# Shaping a Minibinder for a Rhodococcus DUF3168 Protein

A tyrosine sits beside a proline on a loop of our target, the DUF3168 domain-containing protein from Rhodococcus, and three nonpolar side chains of an 87-residue minibinder gather around it. What does the surrounding surface ask of that binder? Every structure and outcome we use to find out is computed, not measured.

Here is the target: MDITQAQTAIIDTLTAAGVSKVVGWEVKDPAPPVVVVCPALPSIETDVPGVTHGKPFMTNWLIQIVAGRGSATVTRDALNDMTARALLALRPYMTGIEVETPKFTTTEEGKPQYLGAEIAASIAIDMKEE

Here is the starting binder: SKEEEKEAAAILKQIKEILKLLKVLLKRLKELMAKGSDSEEHKEEVANRKKATLSANKYFLGEFKEYGAEEEAKETQKLIDEIKALN

Structure prediction before any mutation:
Amino acid sequence: MDITQAQTAIIDTLTAAGVSKVVGWEVKDPAPPVVVVCPALPSIETDVPGVTHGKPFMTNWLIQIVAGRGSATVTRDALNDMTARALLALRPYMTGIEVETPKFTTTEEGKPQYLGAEIAASIAIDMKEE
Amino acid sequence: SKEEEKEAAAILKQIKEILKLLKVLLKRLKELMAKGSDSEEHKEEVANRKKATLSANKYFLGEFKEYGAEEEAKETQKLIDEIKALN
């Protein structure tokens, strides 16, 4: 499995779980509600806990969950639901899972903010093509 | 060694948890399809979810085969065949 295949597996698994529309980081200005799958910093590590001899590359990901707009309570409940569905879909095959405190984000200056959360998680790969 | 045996057991346990996930994803696809809306939005959602569910199963089938998890690979292939048969 290579980097693109890992990203696709994360996107397709989250999509199959019904979290929301799920896209990669290459998609510009995706409309909420949406999940964006991004490489973390550092995006790839070796010789770290969680890698194996057969899968020596740890790929690190940020799963950015952006809830749609609504009242504060509706938006909170939507974000919590999306986060829970995402975690249940990721935990069987990803490691090092951490969830950041929900925060407001904006896509452009002067635009309304969105409530979002971020899941950090990792997959070890072998960097071999299918 | 005992350390290699522990790692293999942990990997097998993880493979079984992934197979459970794949079964849950298929169940959720069937639930979505059972809602039975005629809207174009619902039809598009079903198509997208079916494609994603099939892709996730194919990905983990490859992983199970790589680890020599033959029973889990056979079960995953049955899930793939079932997904393809859905209309």

The binder's first helix lies against the target's Pro92 and Tyr93 and reaches Ala16 and Ala17. Its second helix follows the target helix bearing Ala9, Asp12 and Thr15, then meets Lys55 on a target loop. Each step makes one or two substitutions in the parent, the best design so far.

## 1. S37E+Y59I

The binder's Ser37 lies in a loop with no steady target contact, while Tyr59, on the second helix, rests against the target's Met1 and Ala9. How does S37E+Y59I alter recognition of the target?

Predicted recognition worsens sharply, and no reliable bound arrangement emerges. With two substitutions and no new contacts to inspect, we cannot assign the blame. We keep the parent.

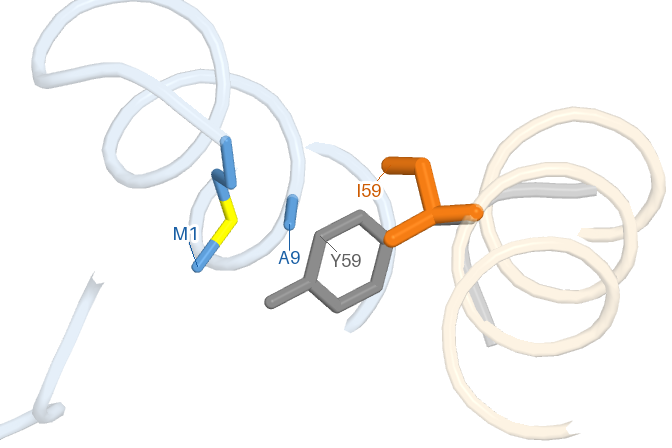
Y59I laid onto the parent's pose near Met1 and Ala9, with the old side chain gray, the new one orange and target residues blue. Only one of the repeated predictions is pictured each time, with dashes for its possible hydrogen bonds; some don't hold up in repeat predictions, and the text doesn't count them.

## 2. A52N

Ala52, on the binder's second helix, nestles among the target's Asp12, Thr15 and Ala16. Could A52N give a tighter hold?

No, the predicted hold is far looser, and the binder cannot be placed with confidence. Asparagine is larger and more polar than alanine, and probably lacks room where these helices meet.

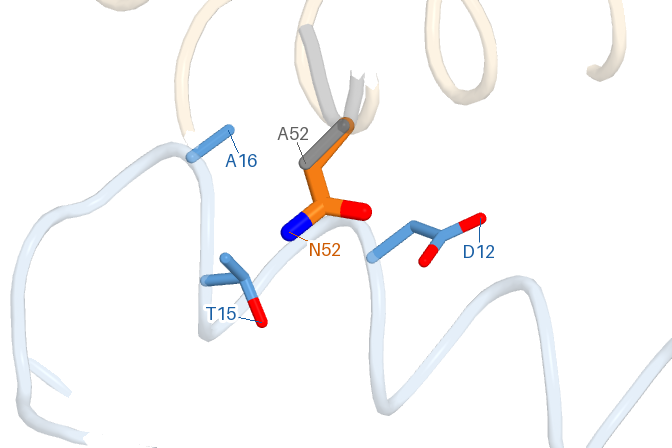
A52N superimposed on the parent's pose, beside the target's Asp12, Thr15 and Ala16.

## 3. L21W

On the binder's first helix, Leu21 covers the target's Ala89, Pro92 and Tyr93. Would L21W compromise the hold?

Yes, it is predicted to do so severely, leaving no trustworthy complex. Both side chains are hydrophobic, so the likely trouble is the size and shape of tryptophan's rigid double ring.

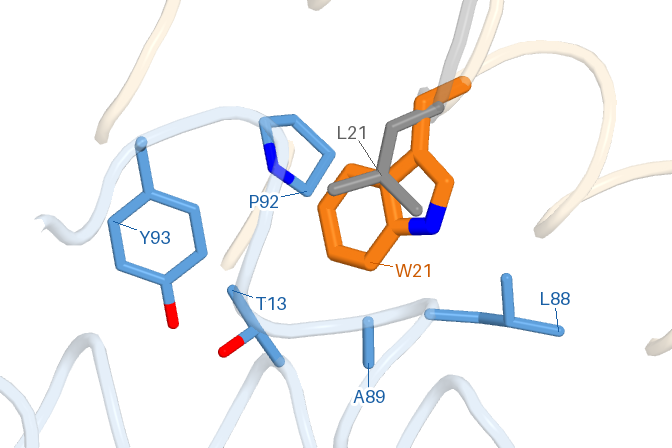
L21W among the target's Thr13, Leu88, Ala89, Pro92 and Tyr93.

## 4. R28L

Farther along that helix, the binder's Arg28 sits close to another positive charge, the target's Arg85. Does R28L send binding up, send it down or leave it flat?

Up, and by a large predicted margin. Leu28 settles against the target's Ala17, while the binder's Tyr59 shifts from target Met1 to Gln5. The substitution plausibly does two jobs, removing a repulsion and extending the nonpolar contact. This variant becomes the parent.

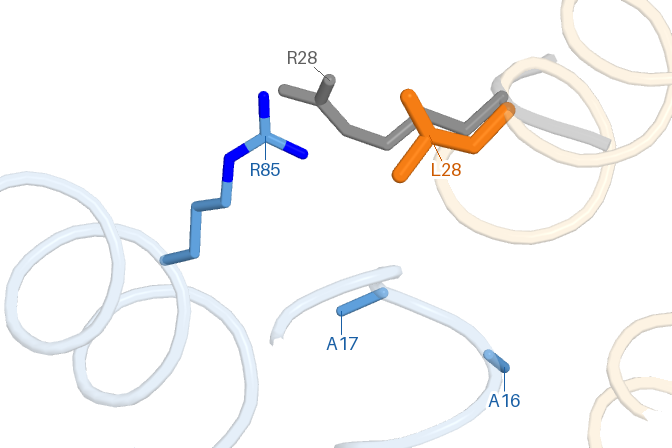
R28L with the target's Ala16, Ala17 and Arg85.

## 5. E7R

Glu7, early in the binder's first helix, only grazes the target's loop residues Thr52 and His53. Can you tell whether E7R compromises binding?

Predicted binding is intact, at about the parent's level. Arg7 just brushes Thr52, and the binder's Arg49 stops packing against target Ala16. A charge reversal probably matters little where contact is so light. The parent stays.

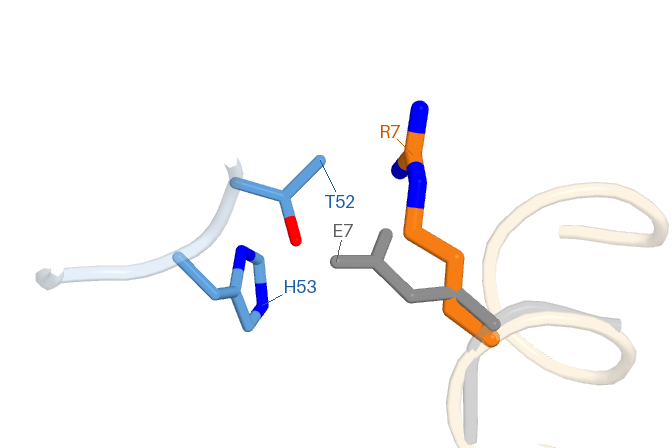
E7R near the target's Thr52 and His53.

## 6. E7N

Take the binder's Glu7 again, at the fringe of target Thr52 and His53. Does E7N make a better binder?

No, it is predicted to be much the same. Asn7 lies against His53 and hydrogen-bonds to it, while the binder's Tyr59 loses target Gln5. An exposed hydrogen bond competes with water, which may explain why it buys so little. We keep Glu7.

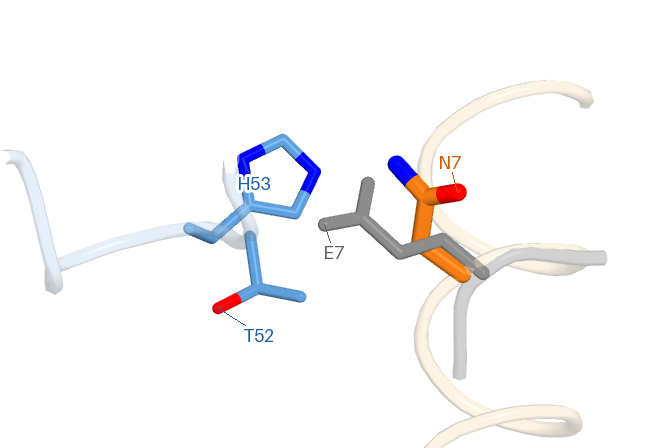
E7N beside the target's Thr52 and His53.

## 7. R49E+A52R

Arg49, on the binder's second helix, hydrogen-bonds to the target backbone at Thr15 and Ala16 and leans on Ala16 and Gly18. One turn away, the binder's Ala52 meets target Asp12, Thr15 and Ala16. What does R49E+A52R do to recognition?

Modelled recognition becomes much worse, with no dependable placement. Glutamate cannot donate arginine's hydrogen bonds to backbone carbonyls, and arginine probably overfills alanine's space. Either could be responsible.

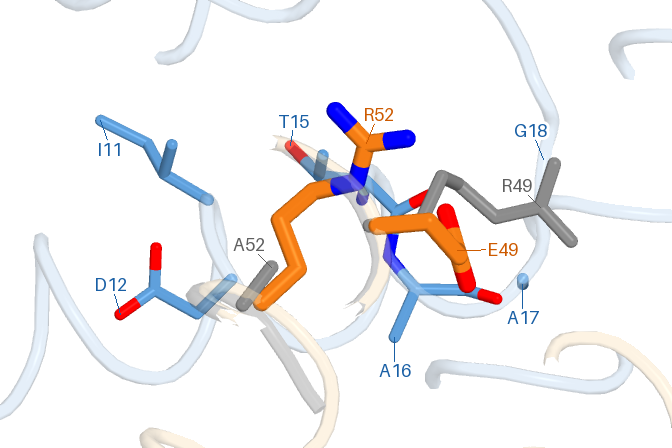
R49E+A52R laid onto the parent's pose, with target residues including Asp12, Thr15, Ala16 and Gly18.

## 8. L25M+E63D

The binder's Leu25, on the first helix, touches target Ala16 and Ala17. Its Glu63, on the second, forms a salt bridge with target Lys55. Could L25M+E63D tighten the hold?

No, the computed hold is looser. Met25 touches target Thr13 and Ala16, while Asp63 lacks the salt bridge and lies near the target's negative Glu130. The binder's Leu21 also loses target Tyr93, and its Arg49 loses Ala16. Poorer charge pairing and disturbed packing may both contribute, and we keep the parent.

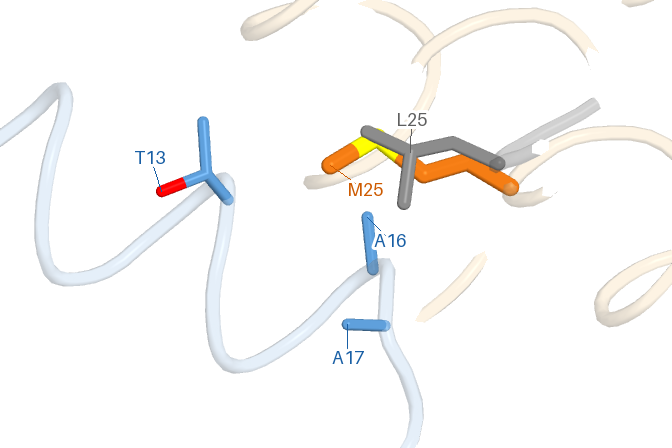
L25M against the target's Thr13, Ala16 and Ala17.

## 9. R49I+A52I

Return to the binder's Arg49, bonded to the backbone of target Thr15 and Ala16, and its Ala52, tucked against those residues and Asp12. Is R49I+A52I likely to compromise the hold?

Yes, the expected hold is far weaker, and no convincing complex forms. Isoleucine offers no side-chain hydrogen bonds at position 49, and its branch may crowd position 52. We cannot separate those effects.

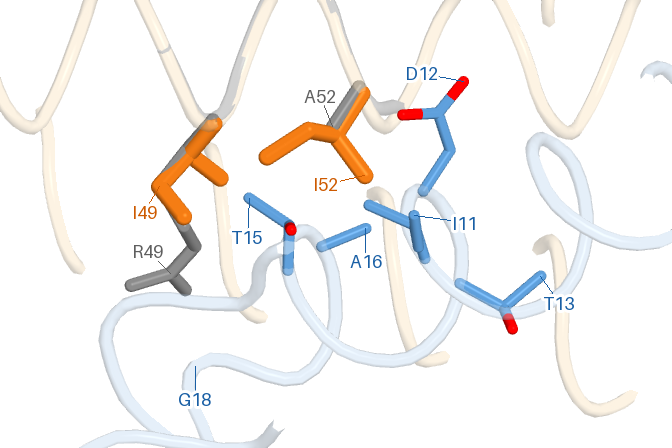
R49I+A52I overlaid on the parent's pose, near the target's Asp12, Thr15, Ala16 and Gly18.

## 10. R49M+E63D

Consider two polar links together: the binder's Arg49 to the target backbone at Thr15 and Ala16, and its Glu63 to target Lys55. Would you say R49M+E63D compromises binding?

Yes, predicted binding suffers greatly, and the binder's position becomes uncertain. Methionine keeps much of arginine's length but cannot donate its hydrogen bonds. That loss is a plausible cause, although the shorter acid at position 63 may share the blame.

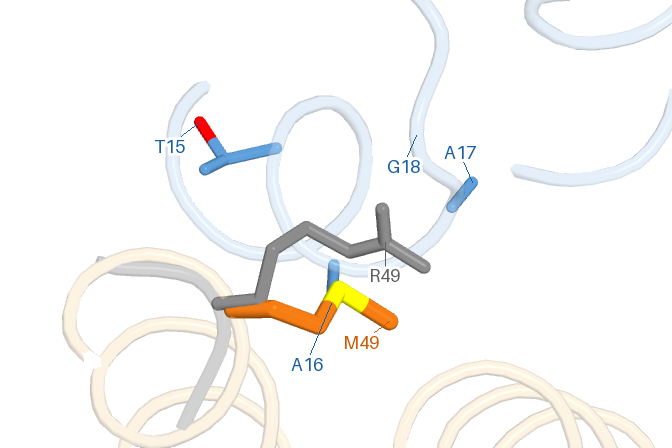
R49M laid onto the parent's pose, beside the target's Thr15, Ala16, Ala17 and Gly18.

## 11. A52H

The binder's Ala52 presents a single methyl group to target Asp12, Thr15 and Ala16. Does A52H make this a better binder?

No, a far worse one in the prediction, without a credible bound arrangement. Histidine could in principle hydrogen-bond to Asp12, but its ring probably cannot fit here, echoing what we saw with asparagine.

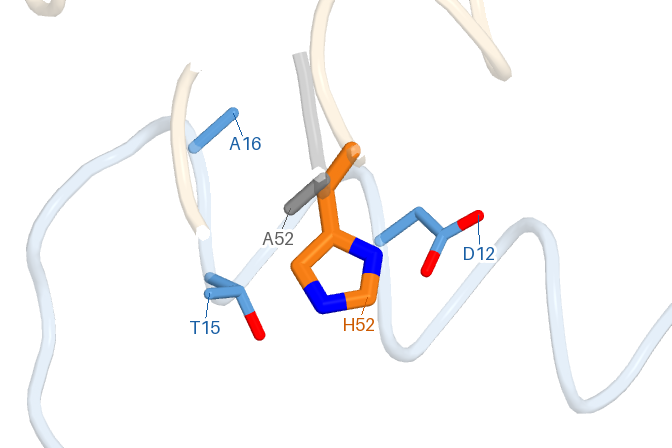
A52H among the target's Asp12, Thr15 and Ala16.

## 12. A52T

Stay with the binder's Ala52 and its target neighbours Asp12, Thr15 and Ala16. How does A52T change recognition?

Predicted recognition worsens, though less than with asparagine or histidine. Thr52 keeps Asp12 and Thr15 but loses Ala16. The binder's Tyr59 gains target Thr8, and its Glu63 approaches the like-charged target Glu130. Even a small branch seems enough to nudge the helices out of their fit, so alanine stays.

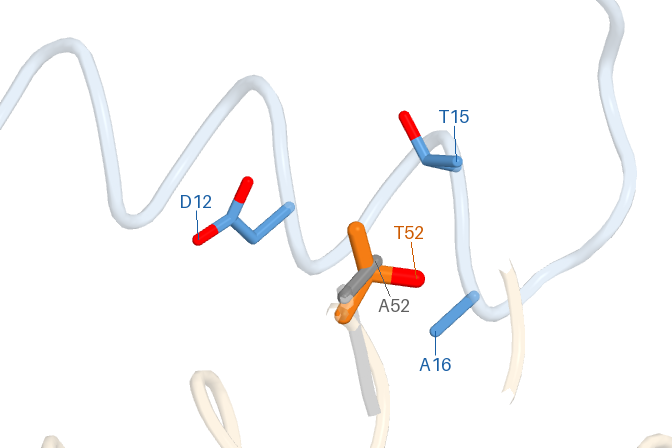
A52T facing the target's Asp12, Thr15 and Ala16.

## 13. L21A+L25F

The binder's Leu21 contacts target Ala89, Pro92 and Tyr93, and its Leu25 contacts target Ala16 and Ala17. Could L21A+L25F give a firmer grip?

No, the modelled grip stays similar. Ala21 scarcely reaches Pro92, but Phe25 spreads across target Thr13, Ala16, Ala17 and Ala89. The binder's Phe60 gains Thr13, while its Arg49 and Ala52 lose Ala16. The larger side chain may make up for the smaller one a turn away. The parent is unchanged.

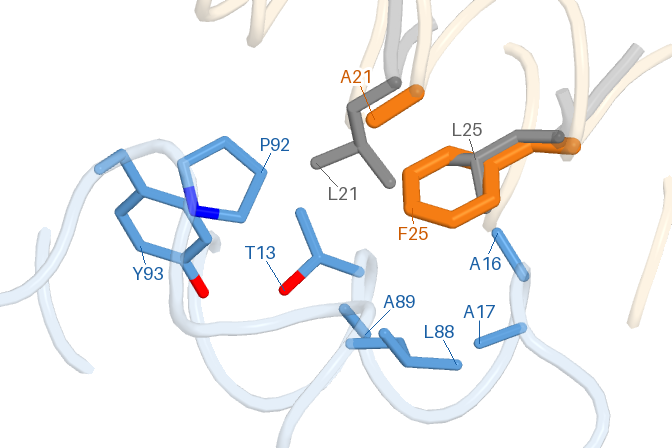
L21A+L25F with target residues including Thr13, Ala16, Ala17, Ala89 and Pro92.

## 14. L21W+L28Y

In the parent, Leu21 rests on target Ala89, Pro92 and Tyr93, and Leu28 on target Ala17. Would L21W+L28Y weaken the hold?

Yes, the predicted loss is large. Trp21 touches target Leu88, Ala89 and Pro92 but gives up Tyr93, while Tyr28 still meets Ala17. Tryptophan is the likelier culprit because it fares badly alone in step 3, though that does not clear the tyrosine.

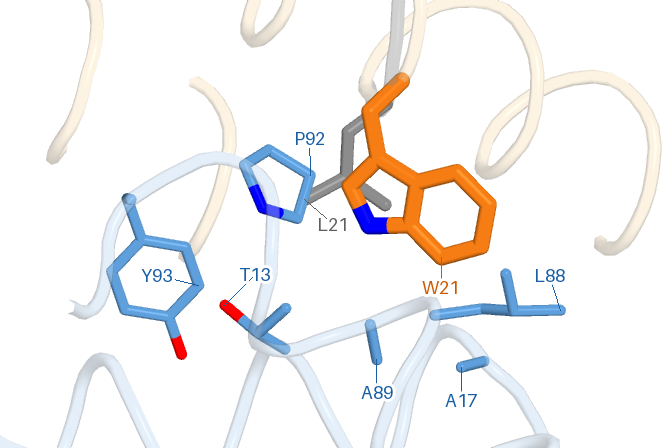
L21W with target residues including Leu88, Ala89, Pro92 and Tyr93.

## 15. L21M+N48S

The binder's Leu21 sits on that same target patch of Ala89, Pro92 and Tyr93, while its Asn48, on the second helix, skims target Thr15. Can you tell whether L21M+N48S harms binding?

Computed binding is about the same. Met21 keeps Pro92 and Tyr93, and Ser48 remains marginal. The binder's Val24 gains target Leu88, and its Arg49 loses the hydrogen bond to Thr15. Flexible methionine probably adapts where tryptophan cannot. Neither substitution is carried forward.

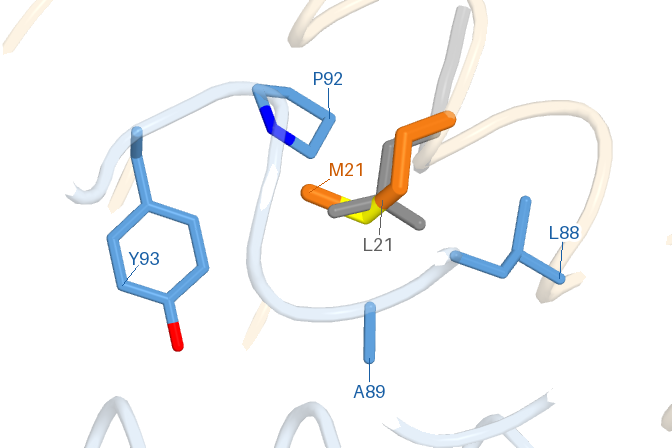
L21M beside the target's Leu88, Ala89, Pro92 and Tyr93.

## 16. Y59I+E63D

The parent's Tyr59 lies against target Gln5 and Ala9, and its Glu63 pairs with target Lys55. Up, down or flat: where does Y59I+E63D take binding?

Predicted binding goes up, and we keep both substitutions. Ile59 fits against target Thr8 and Ala9, and Asp63 retains the Lys55 salt bridge despite nearby target Asp126. The binder's Phe60 gains target Met1 and its Leu25 gains Thr13, though its Arg49 keeps only one backbone hydrogen bond, to Ala16.

Two smaller side chains may let the helix settle more snugly. Yet each appears earlier in a losing combination and neither is tested alone, so the credit belongs to the pair in this parent.

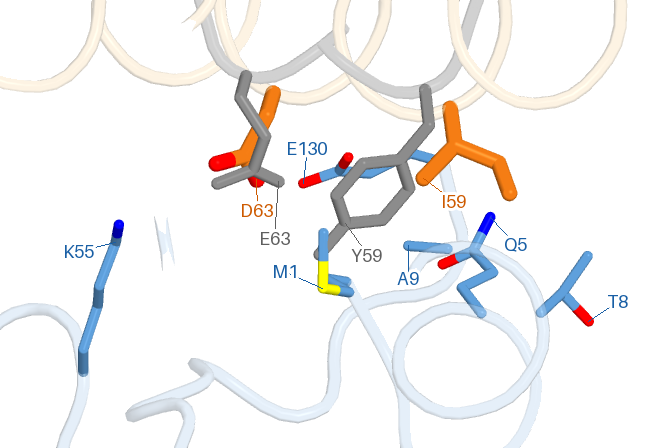
Y59I+E63D with the target's Met1, Gln5, Thr8, Ala9, Lys55 and Glu130.

## What does this target want?

The best design carries R28L+Y59I+E63D. Its interface is modelled with confidence, and it is predicted to bind far better than the start.

Here is its sequence: SKEEEKEAAAILKQIKEILKLLKVLLKLLKELMAKGSDSEEHKEEVANRKKATLSANKIFLGDFKEYGAEEEAKETQKLIDEIKALN

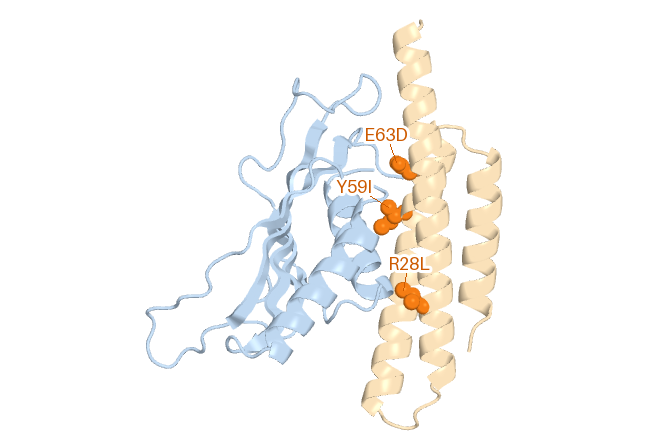
The final complex, with the target pale blue, the binder pale orange and the side chains changed by R28L+Y59I+E63D as orange spheres.

Along the binder's first helix, the predictions favor a nonpolar ridge. Ile18 and Leu21 cover the target's Pro92 and Tyr93, while Leu25 and Leu28 cover the surface around target Ala17. Leucine suits position 28 far better than arginine, whose charge lies near target Arg85. Position 21 tolerates methionine or alanine in the pairs tested, but tryptophan is disfavored.

On the second helix, they favor a tiny side chain at position 52, where every replacement of alanine fares worse. They also support keeping Arg49 as a hydrogen-bond donor to the target backbone, although it is never changed alone. The binder's Ser55 bonds to target Asp12 and its Phe60 touches target Tyr93, but neither is varied. Farther along, compact Ile59 and acidic Asp63, paired with target Lys55, are favored together, while the substitutions at peripheral position 7 make little difference.

The predictions thus favor close, moderately sized nonpolar packing with the polar anchors preserved, and they argue against added bulk at position 52, tryptophan at 21 and arginine at 28.